Biochemist: What is the target, and where is the site?

Structural biologist: It is a sensor histidine kinase from Pseudoalteromonadaceae, possibly just one domain. The site spans helices, an N-terminal strand and nearby loops. Structures and binding effects here are computed, not measured, and may be mistaken.

Biochemist: Our binder is a nanobody, and both chains are numbered sequentially.

Target: MSDFVQGYGKFAKLPEPKVQANDWGQIIAMLKSQWQFVDLSEPGQIVYADPVQLEQLLINLLKNAHESGSLAADVCIKLEQRQNESCISVMDKGKGISEAVMANALIPFYSTKPSGSGLGLALCREIADAHHGHIGLFNRDEGGLTVRVVLPFQ

Starting nanobody, our first working design: QVQLVESGGGLVQTGGSLRLSCAASGRTSSNLVIGWFRQAPGKEREFVSSIIWLLGLGFYANSVKGRFTISRDNAKNTVYLQMNSLKAEDTAVYYCAAMNSGGGFTPDPSEYDYWGQGTQVTVSS

Folding the sequences together gives this model.
Amino acid sequence: MSDFVQGYGKFAKLPEPKVQANDWGQIIAMLKSQWQFVDLSEPGQIVYADPVQLEQLLINLLKNAHESGSLAADVCIKLEQRQNESCISVMDKGKGISEAVMANALIPFYSTKPSGSGLGLALCREIADAHHGHIGLFNRDEGGLTVRVVLPFQ
Amino acid sequence: QVQLVESGGGLVQTGGSLRLSCAASGRTSSNLVIGWFRQAPGKEREFVSSIIWLLGLGFYANSVKGRFTISRDNAKNTVYLQMNSLKAEDTAVYYCAAMNSGGGFTPDPSEYDYWGQGTQVTVSS
């Protein structure tokens, strides 16, 4: 992981998540104050997560979508509930990623962008892992990328 | 617009300590990344430390790790850089820099949108 890193430590350890029930509508309202996107979620949903870590995760996903070459109006977010887990998807209509980039996109400091930090999706993975969930990346058939974070119910 | 004001620089002997402050104001968000960079005469600006505001998660250049500590005070919208065990090579103008909606650490100064005016730190033997 850090062989490419010039003298920087890896992430300081994330604090253990303080998981609580979060009103999705309130989270979306806060995010819309800074980001343009369409929320495709059904109303009235709850997500169980550390609220501070969840906010940071969603900011990183939205930043990635807006830096993809997508129109801001084409950036979408969706919360779906399954039997034992919540699925959060952030979708864009940007350039997508190659299979080689996909294999490395979650490595800290990996970036194909000239000015990219390489930390945004890696932090999302660390947050998902801390919640005992996972993150996946999927190229969309119509172009663009879906980044999906799965968070188990407690 | 974010405005940054550094303070706390000065003259100190080798082995001494200083604490730099960076007060942020203007249209700040809870998702700031605030970094410290330094520039010695004749050298390029180099990364020192950064903090993800929401998480309080700090990052450090290897040259300062273990000696410098970055922290934040939410009530004062202020970031601190505690500099201990100072060496002559730490002499530089220290700049506070910020980027909104940042995903974390970056050593690249071109990624930071807002800069303070700098504060001089001089370490004498």

Are p.Leu54Gln and p.Gly103Tyr together good or bad for binding?

Structural biologist: Bad, by prediction. Leu54 in CDR2 rests against target Val52, Glu55 and Gln56, while Gly103 in CDR3 grazes Gln56, Asn60, Lys63 and Gly120. The mutant cannot be placed reliably, and the pairing obscures each mutation's share.

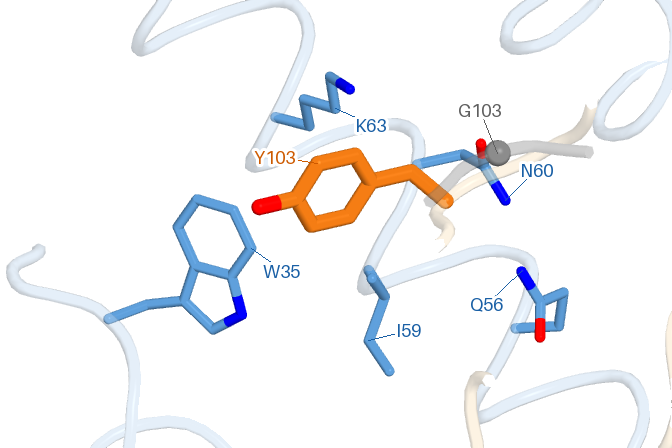
Position 103 in p.Gly103Tyr, old residue gray and new orange, with target Trp35, Gln56, Ile59, Asn60 and Lys63 in blue. Only one of the repeated predictions is pictured each time, with dashes for its possible hydrogen bonds; the text follows the consensus of the predictions, so the two can differ.

Biochemist: Does p.Leu54Gln alone improve or worsen binding?

Structural biologist: It is predicted to worsen it, with no dependable pose. In this background, a polar amide may poorly replace leucine's hydrophobic contact with target Val52.

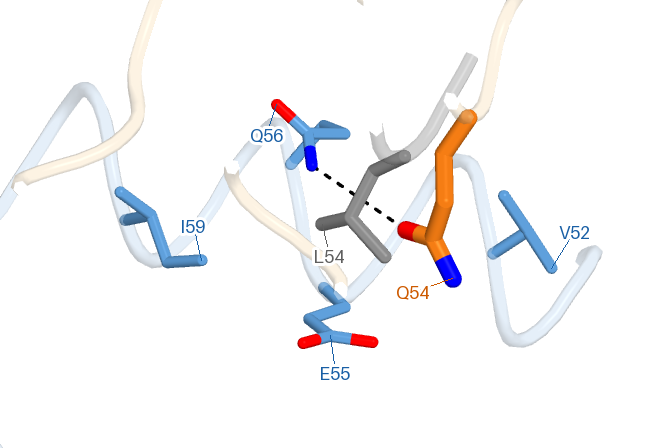
p.Leu54Gln beside target Val52, Glu55, Gln56 and Ile59.

Biochemist: Does p.Gly102Ser make the nanobody stick better?

Structural biologist: No, predicted binding is worse. Gly102 in CDR3 only brushes target Gln56 and Asn60, and the serine mutant's placement is uncertain. Those faint contacts don't explain the loss.

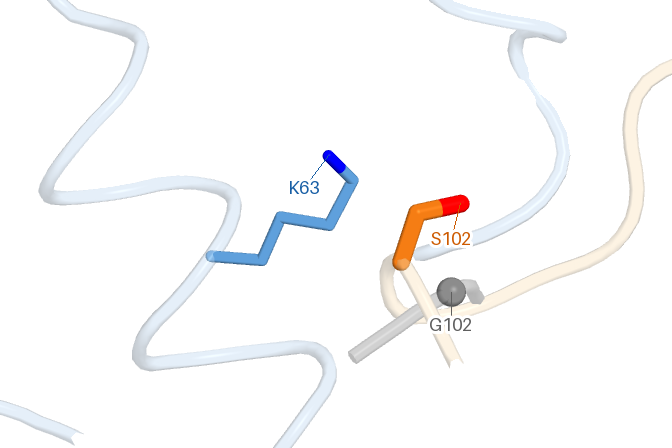
p.Gly102Ser beside target Lys63.

Biochemist: Good or bad: p.Gly103Thr?

Structural biologist: Neither, as modelled. Threonine leans on target Lys63, which glycine only grazed, and binder Leu55 gains contact with target Val52. But binder Asn31 loses its hydrogen bond to target Gln34, perhaps offsetting that. We keep glycine.

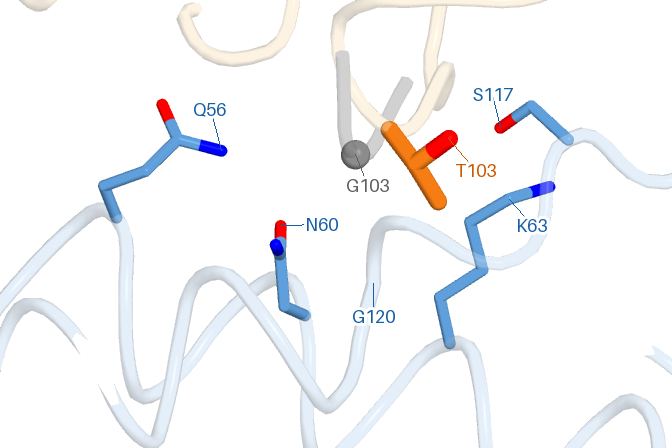
p.Gly103Thr among target Gln56, Asn60, Lys63, Ser117 and Gly120.

Biochemist: Does p.Leu55Gly improve or worsen things?

Structural biologist: It worsens predicted binding. Leu55 in CDR2 nestles against target Gln53, Gln56 and Leu123, and the mutant finds no convincing position. Removing the side chain probably leaves that surface uncovered and loosens the loop.

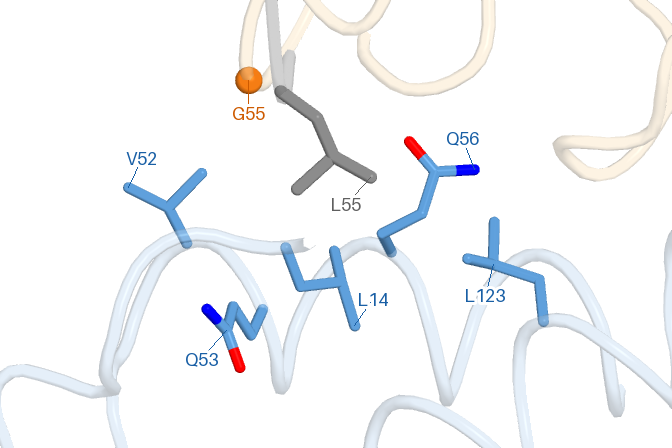
p.Leu55Gly, overlaid on the earlier pose, with target Leu14, Val52, Gln53, Gln56 and Leu123.

Biochemist: Would p.Asn31Leu give a tighter hold?

Structural biologist: No, a weaker one is predicted, without a trustworthy pose. Asn31 in CDR1 touches target Ile59 and hydrogen-bonds to Gln34. Leucine is similar in size but cannot make that bond, which may contribute.

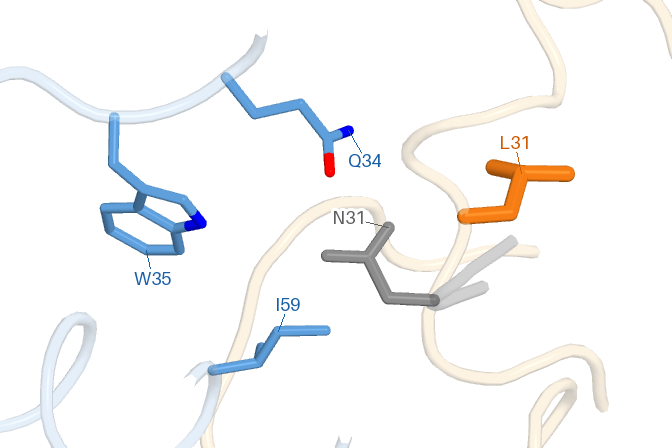
p.Asn31Leu, overlaid on the earlier pose, with target Gln34, Trp35 and Ile59.

Biochemist: Are p.Leu55Phe and p.Phe59Trp together good or bad?

Structural biologist: Bad, in the prediction, and the docking is unresolved. Leu55 meets target Gln53, Gln56 and Leu123; Phe59, also in CDR2, meets target Phe11 and Leu119. Both replacements are bulkier, so either might crowd the interface.

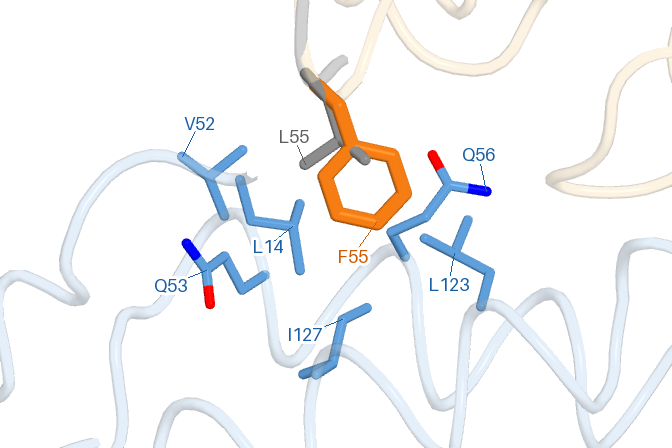
p.Leu55Phe, overlaid on the earlier pose, with target Leu14, Val52, Gln53, Gln56, Leu123 and Ile127.

Biochemist: Does p.Leu55Gly with p.Glu111His improve or worsen binding?

Structural biologist: The pair is expected to worsen it, again with no reliable arrangement. Besides removing Leu55's side chain, it replaces the CDR3 glutamate that hydrogen-bonds to target Ser115. Gly55 already fares poorly alone, so histidine's effect is unclear.

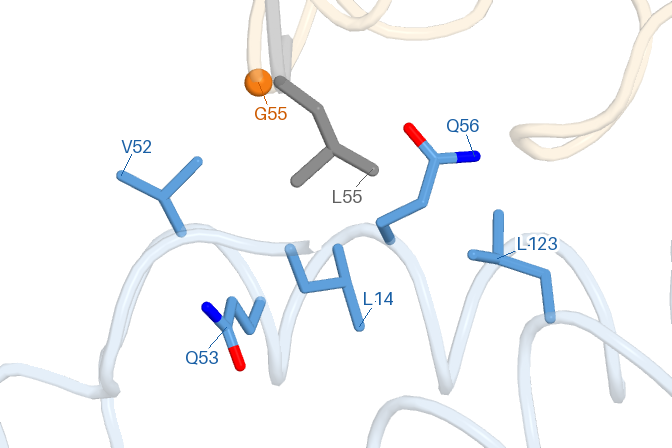
p.Leu55Gly, overlaid on the earlier pose, with target Leu14, Val52, Gln53, Gln56 and Leu123.

Biochemist: Does p.Leu54Ser help it stick?

Structural biologist: No, computed binding falls, and the pose is uncertain. Serine is probably too short to cover target Val52, Glu55 and Gln56 as leucine does.

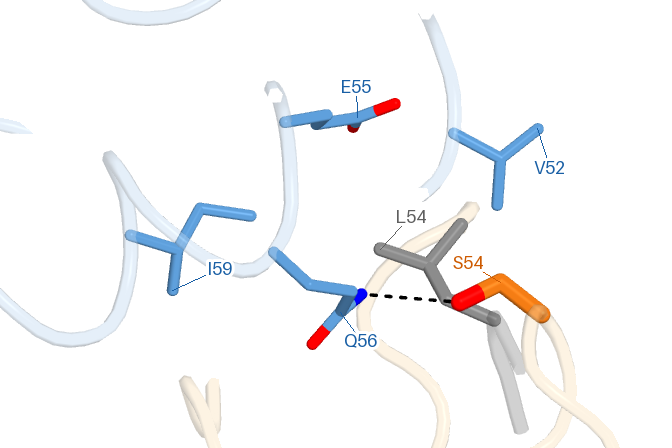
p.Leu54Ser beside target Val52, Glu55, Gln56 and Ile59.

Biochemist: Good or bad: p.Gly102Ser with p.Pro107Val?

Structural biologist: Good, by prediction, and this becomes the working design. Ser102 now contacts target Lys63. Further along CDR3, Pro107 only skimmed target Tyr8, whereas valine sits against Tyr8 and Phe109, aromatic rings suited to a hydrophobic partner. Binder Gly58 gains a backbone hydrogen bond with target Ala12, though binder Glu111 loses its bond to target Ser115. Since Ser102 alone fares worse, valine seems to matter, but it may need the serine.

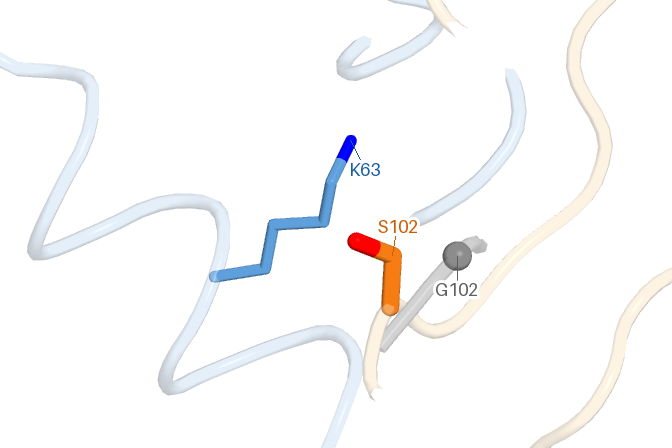
p.Gly102Ser beside target Lys63.

Biochemist: On that design, do p.Ser101Ala and p.Val107Ile improve or worsen binding?

Structural biologist: They worsen it sharply in the prediction, leaving no credible pose. Ser101 in CDR3 hardly reaches target Trp35, while Val107 lies against target Tyr8 and Phe109. Either the lost hydroxyl or isoleucine's extra bulk could be responsible.

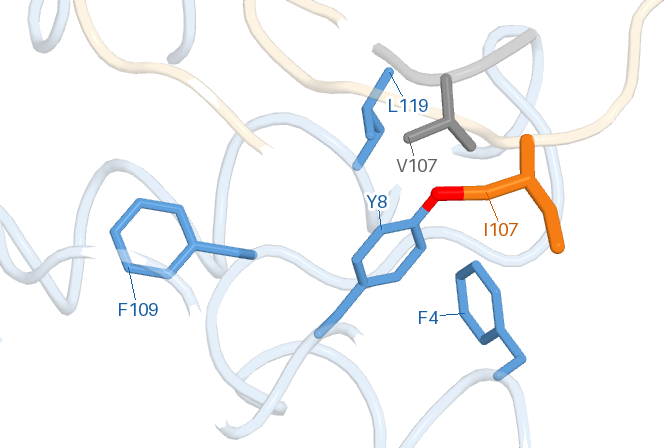
p.Val107Ile among target Phe4, Tyr8, Phe109 and Leu119.

Biochemist: Does p.Gly104Ile strengthen the hold?

Structural biologist: No, predicted binding is much weaker, and the mutant cannot be positioned with confidence. Gly104's backbone hydrogen-bonds to target Asn60. A branched side chain may not fit there, or may forbid the shape CDR3 needs.

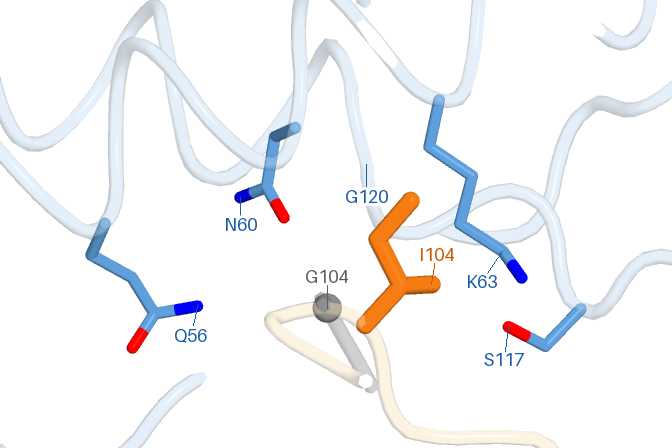
p.Gly104Ile among target Gln56, Asn60, Lys63, Ser117 and Gly120.

Biochemist: And p.Leu54Gln on the current working design: good or bad?

Structural biologist: Very good, as predicted, so we carry it forward. Like leucine, glutamine touches target Val52, but its amide also hydrogen-bonds to Gln56. Binder Ser101 gains a backbone hydrogen bond to target Gln56, and binder Ser102 gains hydrogen bonds to target Gln34 and Trp35, although binder Leu55 leaves target Leu123. The same mutation is unfavorable in the starting design, so its benefit apparently depends on the altered CDR3.

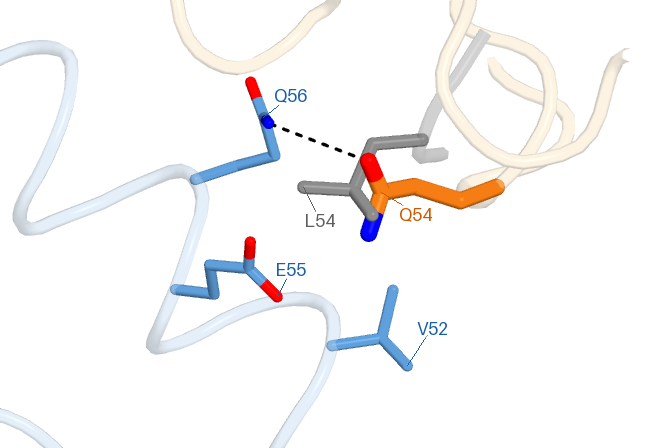
p.Leu54Gln beside target Val52, Glu55 and Gln56.

Biochemist: Do p.Ser102His and p.Glu111Tyr together improve or worsen binding?

Structural biologist: They greatly worsen modelled binding, and no pose is dependable. Ser102 bonds to target Gln34 and Trp35. Glu111 now forms a salt bridge with target Lys63, despite the like charge of Glu67 nearby. Histidine may crowd the first spot and tyrosine lacks the charge for the second, but their effects can't be separated.

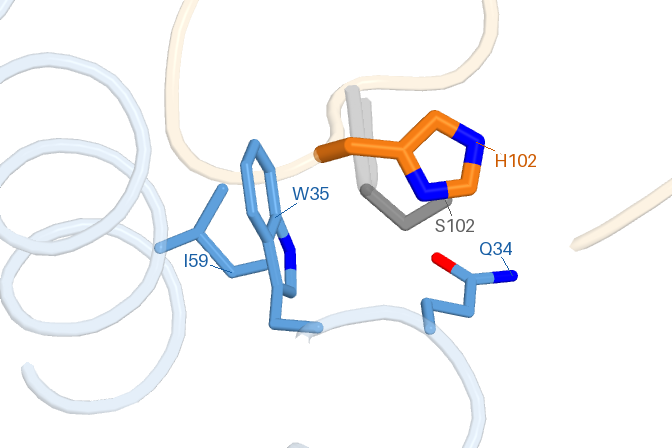
p.Ser102His, overlaid on the earlier pose, with target Gln34, Trp35 and Ile59.

Biochemist: Would p.Asp108Pro make it stick better?

Structural biologist: No, a large loss is predicted, with the placement in doubt. Asp108 in CDR3 rests on target Ser115. Proline restricts the backbone and removes its amide hydrogen, which could distort the loop.

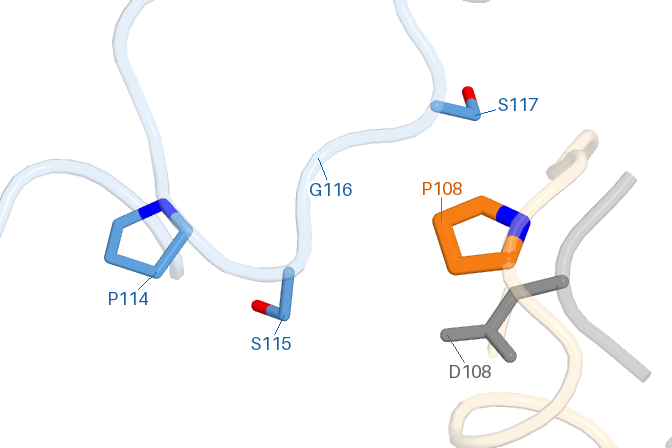
p.Asp108Pro beside target Pro114, Ser115, Gly116 and Ser117.

Biochemist: Good or bad: reverting with p.Ser102Gly?

Structural biologist: Bad, as computed. Glycine merely brushes target Gln34, Trp35 and Ile59, without serine's hydrogen bonds. Binder Gln54 gains a bond to target Glu55, but binder Ser101 loses its bond to target Gln56, and framework Asn62 lets go of target Gly7 and Tyr8. In this background, serine seems to help seat the nanobody.

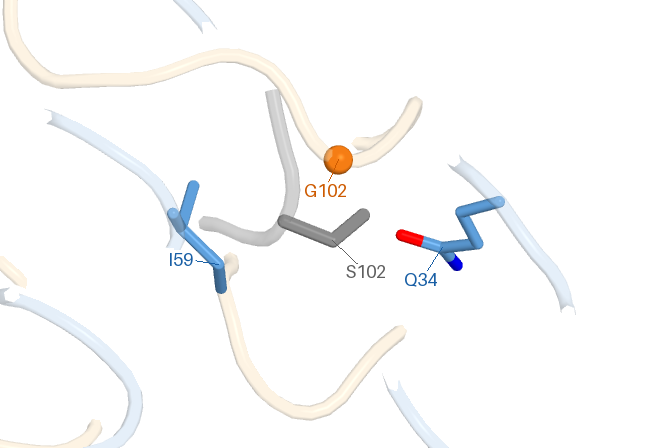
p.Ser102Gly beside target Gln34 and Ile59.

Biochemist: Does p.Phe59Trp alone improve or worsen binding?

Structural biologist: It worsens predicted binding considerably. Phe59 lies along target Gly9, Lys10, Phe11 and Leu119, whereas tryptophan contacts Phe109 and Leu123 instead. Binder Leu57 shifts from target Phe11 and Ala12 to Lys10, and binder Gly58 loses its backbone bond with target Ala12. The larger ring appears to disturb CDR2's alignment with the target strand.

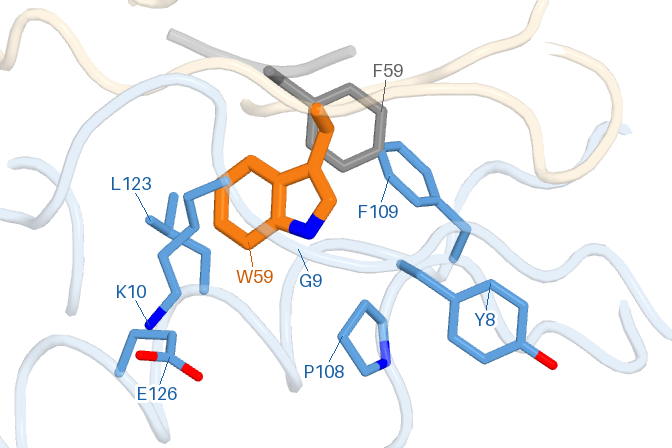
p.Phe59Trp among target Tyr8, Gly9, Lys10, Pro108, Phe109, Leu123 and Glu126.

Biochemist: Do p.Phe59Leu and p.Asp108Thr together tighten binding?

Structural biologist: No, it is expected to be far weaker. Leu59 keeps target Lys10, Phe11 and Leu119, trading Gly9 for Phe109. Thr108 only skims target Ser115, Gly116 and Ser117, where aspartate rested on Ser115. Binder Ser101 gains a hydrogen bond to target Gln56. These modest changes don't fully explain the drop or single out either mutation.

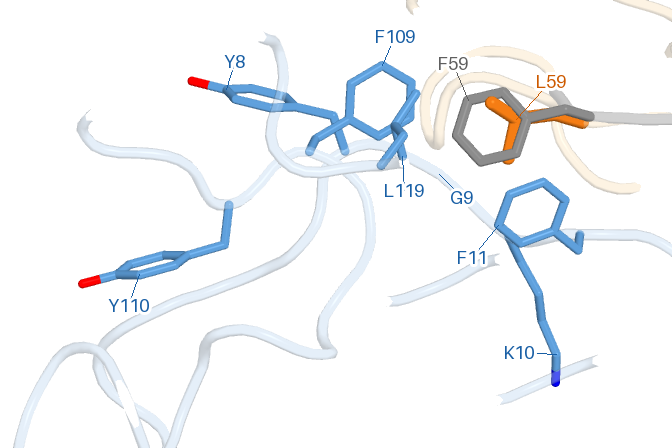
p.Phe59Leu among target Tyr8, Gly9, Lys10, Phe11, Phe109, Tyr110 and Leu119.

Biochemist: Which design comes out best overall?

Structural biologist: The one carrying p.Leu54Gln, p.Gly102Ser and p.Pro107Val. It is predicted to bind far better than the start, with a confidently modelled interface.

Its sequence: QVQLVESGGGLVQTGGSLRLSCAASGRTSSNLVIGWFRQAPGKEREFVSSIIWQLGLGFYANSVKGRFTISRDNAKNTVYLQMNSLKAEDTAVYYCAAMNSSGGFTVDPSEYDYWGQGTQVTVSS

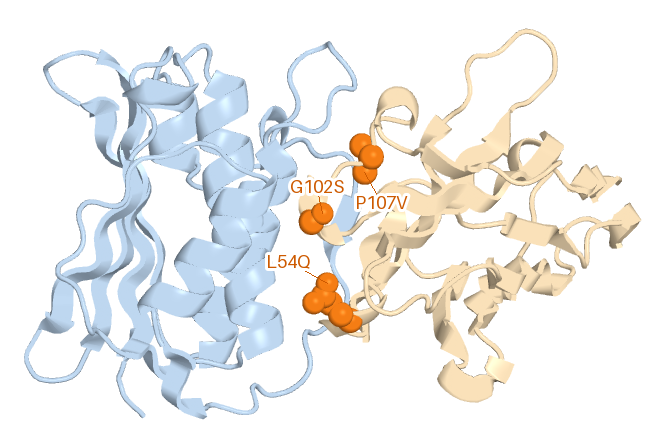
The final complex, target pale blue and nanobody pale orange, with side chains that differ from the start as orange spheres.

Biochemist: So what does this target want from a binder?

Structural biologist: The predictions favor well-fitted hydrophobic side chains: binder Phe59 and Phe105 against target Phe11 and Leu119, binder Val107 against target Tyr8 and Leu119, and binder Leu55 against target Leu14, Val52, Gln53 and Gln56. Binder Gly58, Tyr60 and Asn62 add backbone hydrogen bonds along the target's N-terminal stretch.

The polar surface suits binder Gln54 bonding to target Gln56 and binder Ser102 bonding to target Gln34 and Trp35. Each is unfavorable alone in the starting design but helps when the other and Val107 are present. The predictions also favor keeping binder Gly104, Asp108 beside target Ser115, and Glu111 opposite target Lys63, although the evidence for Glu111 comes from paired mutations.

They argue against stripping the binder's side chain at 55, or placing leucine at 31, serine at 54, tryptophan at 59, isoleucine at 104 or proline at 108.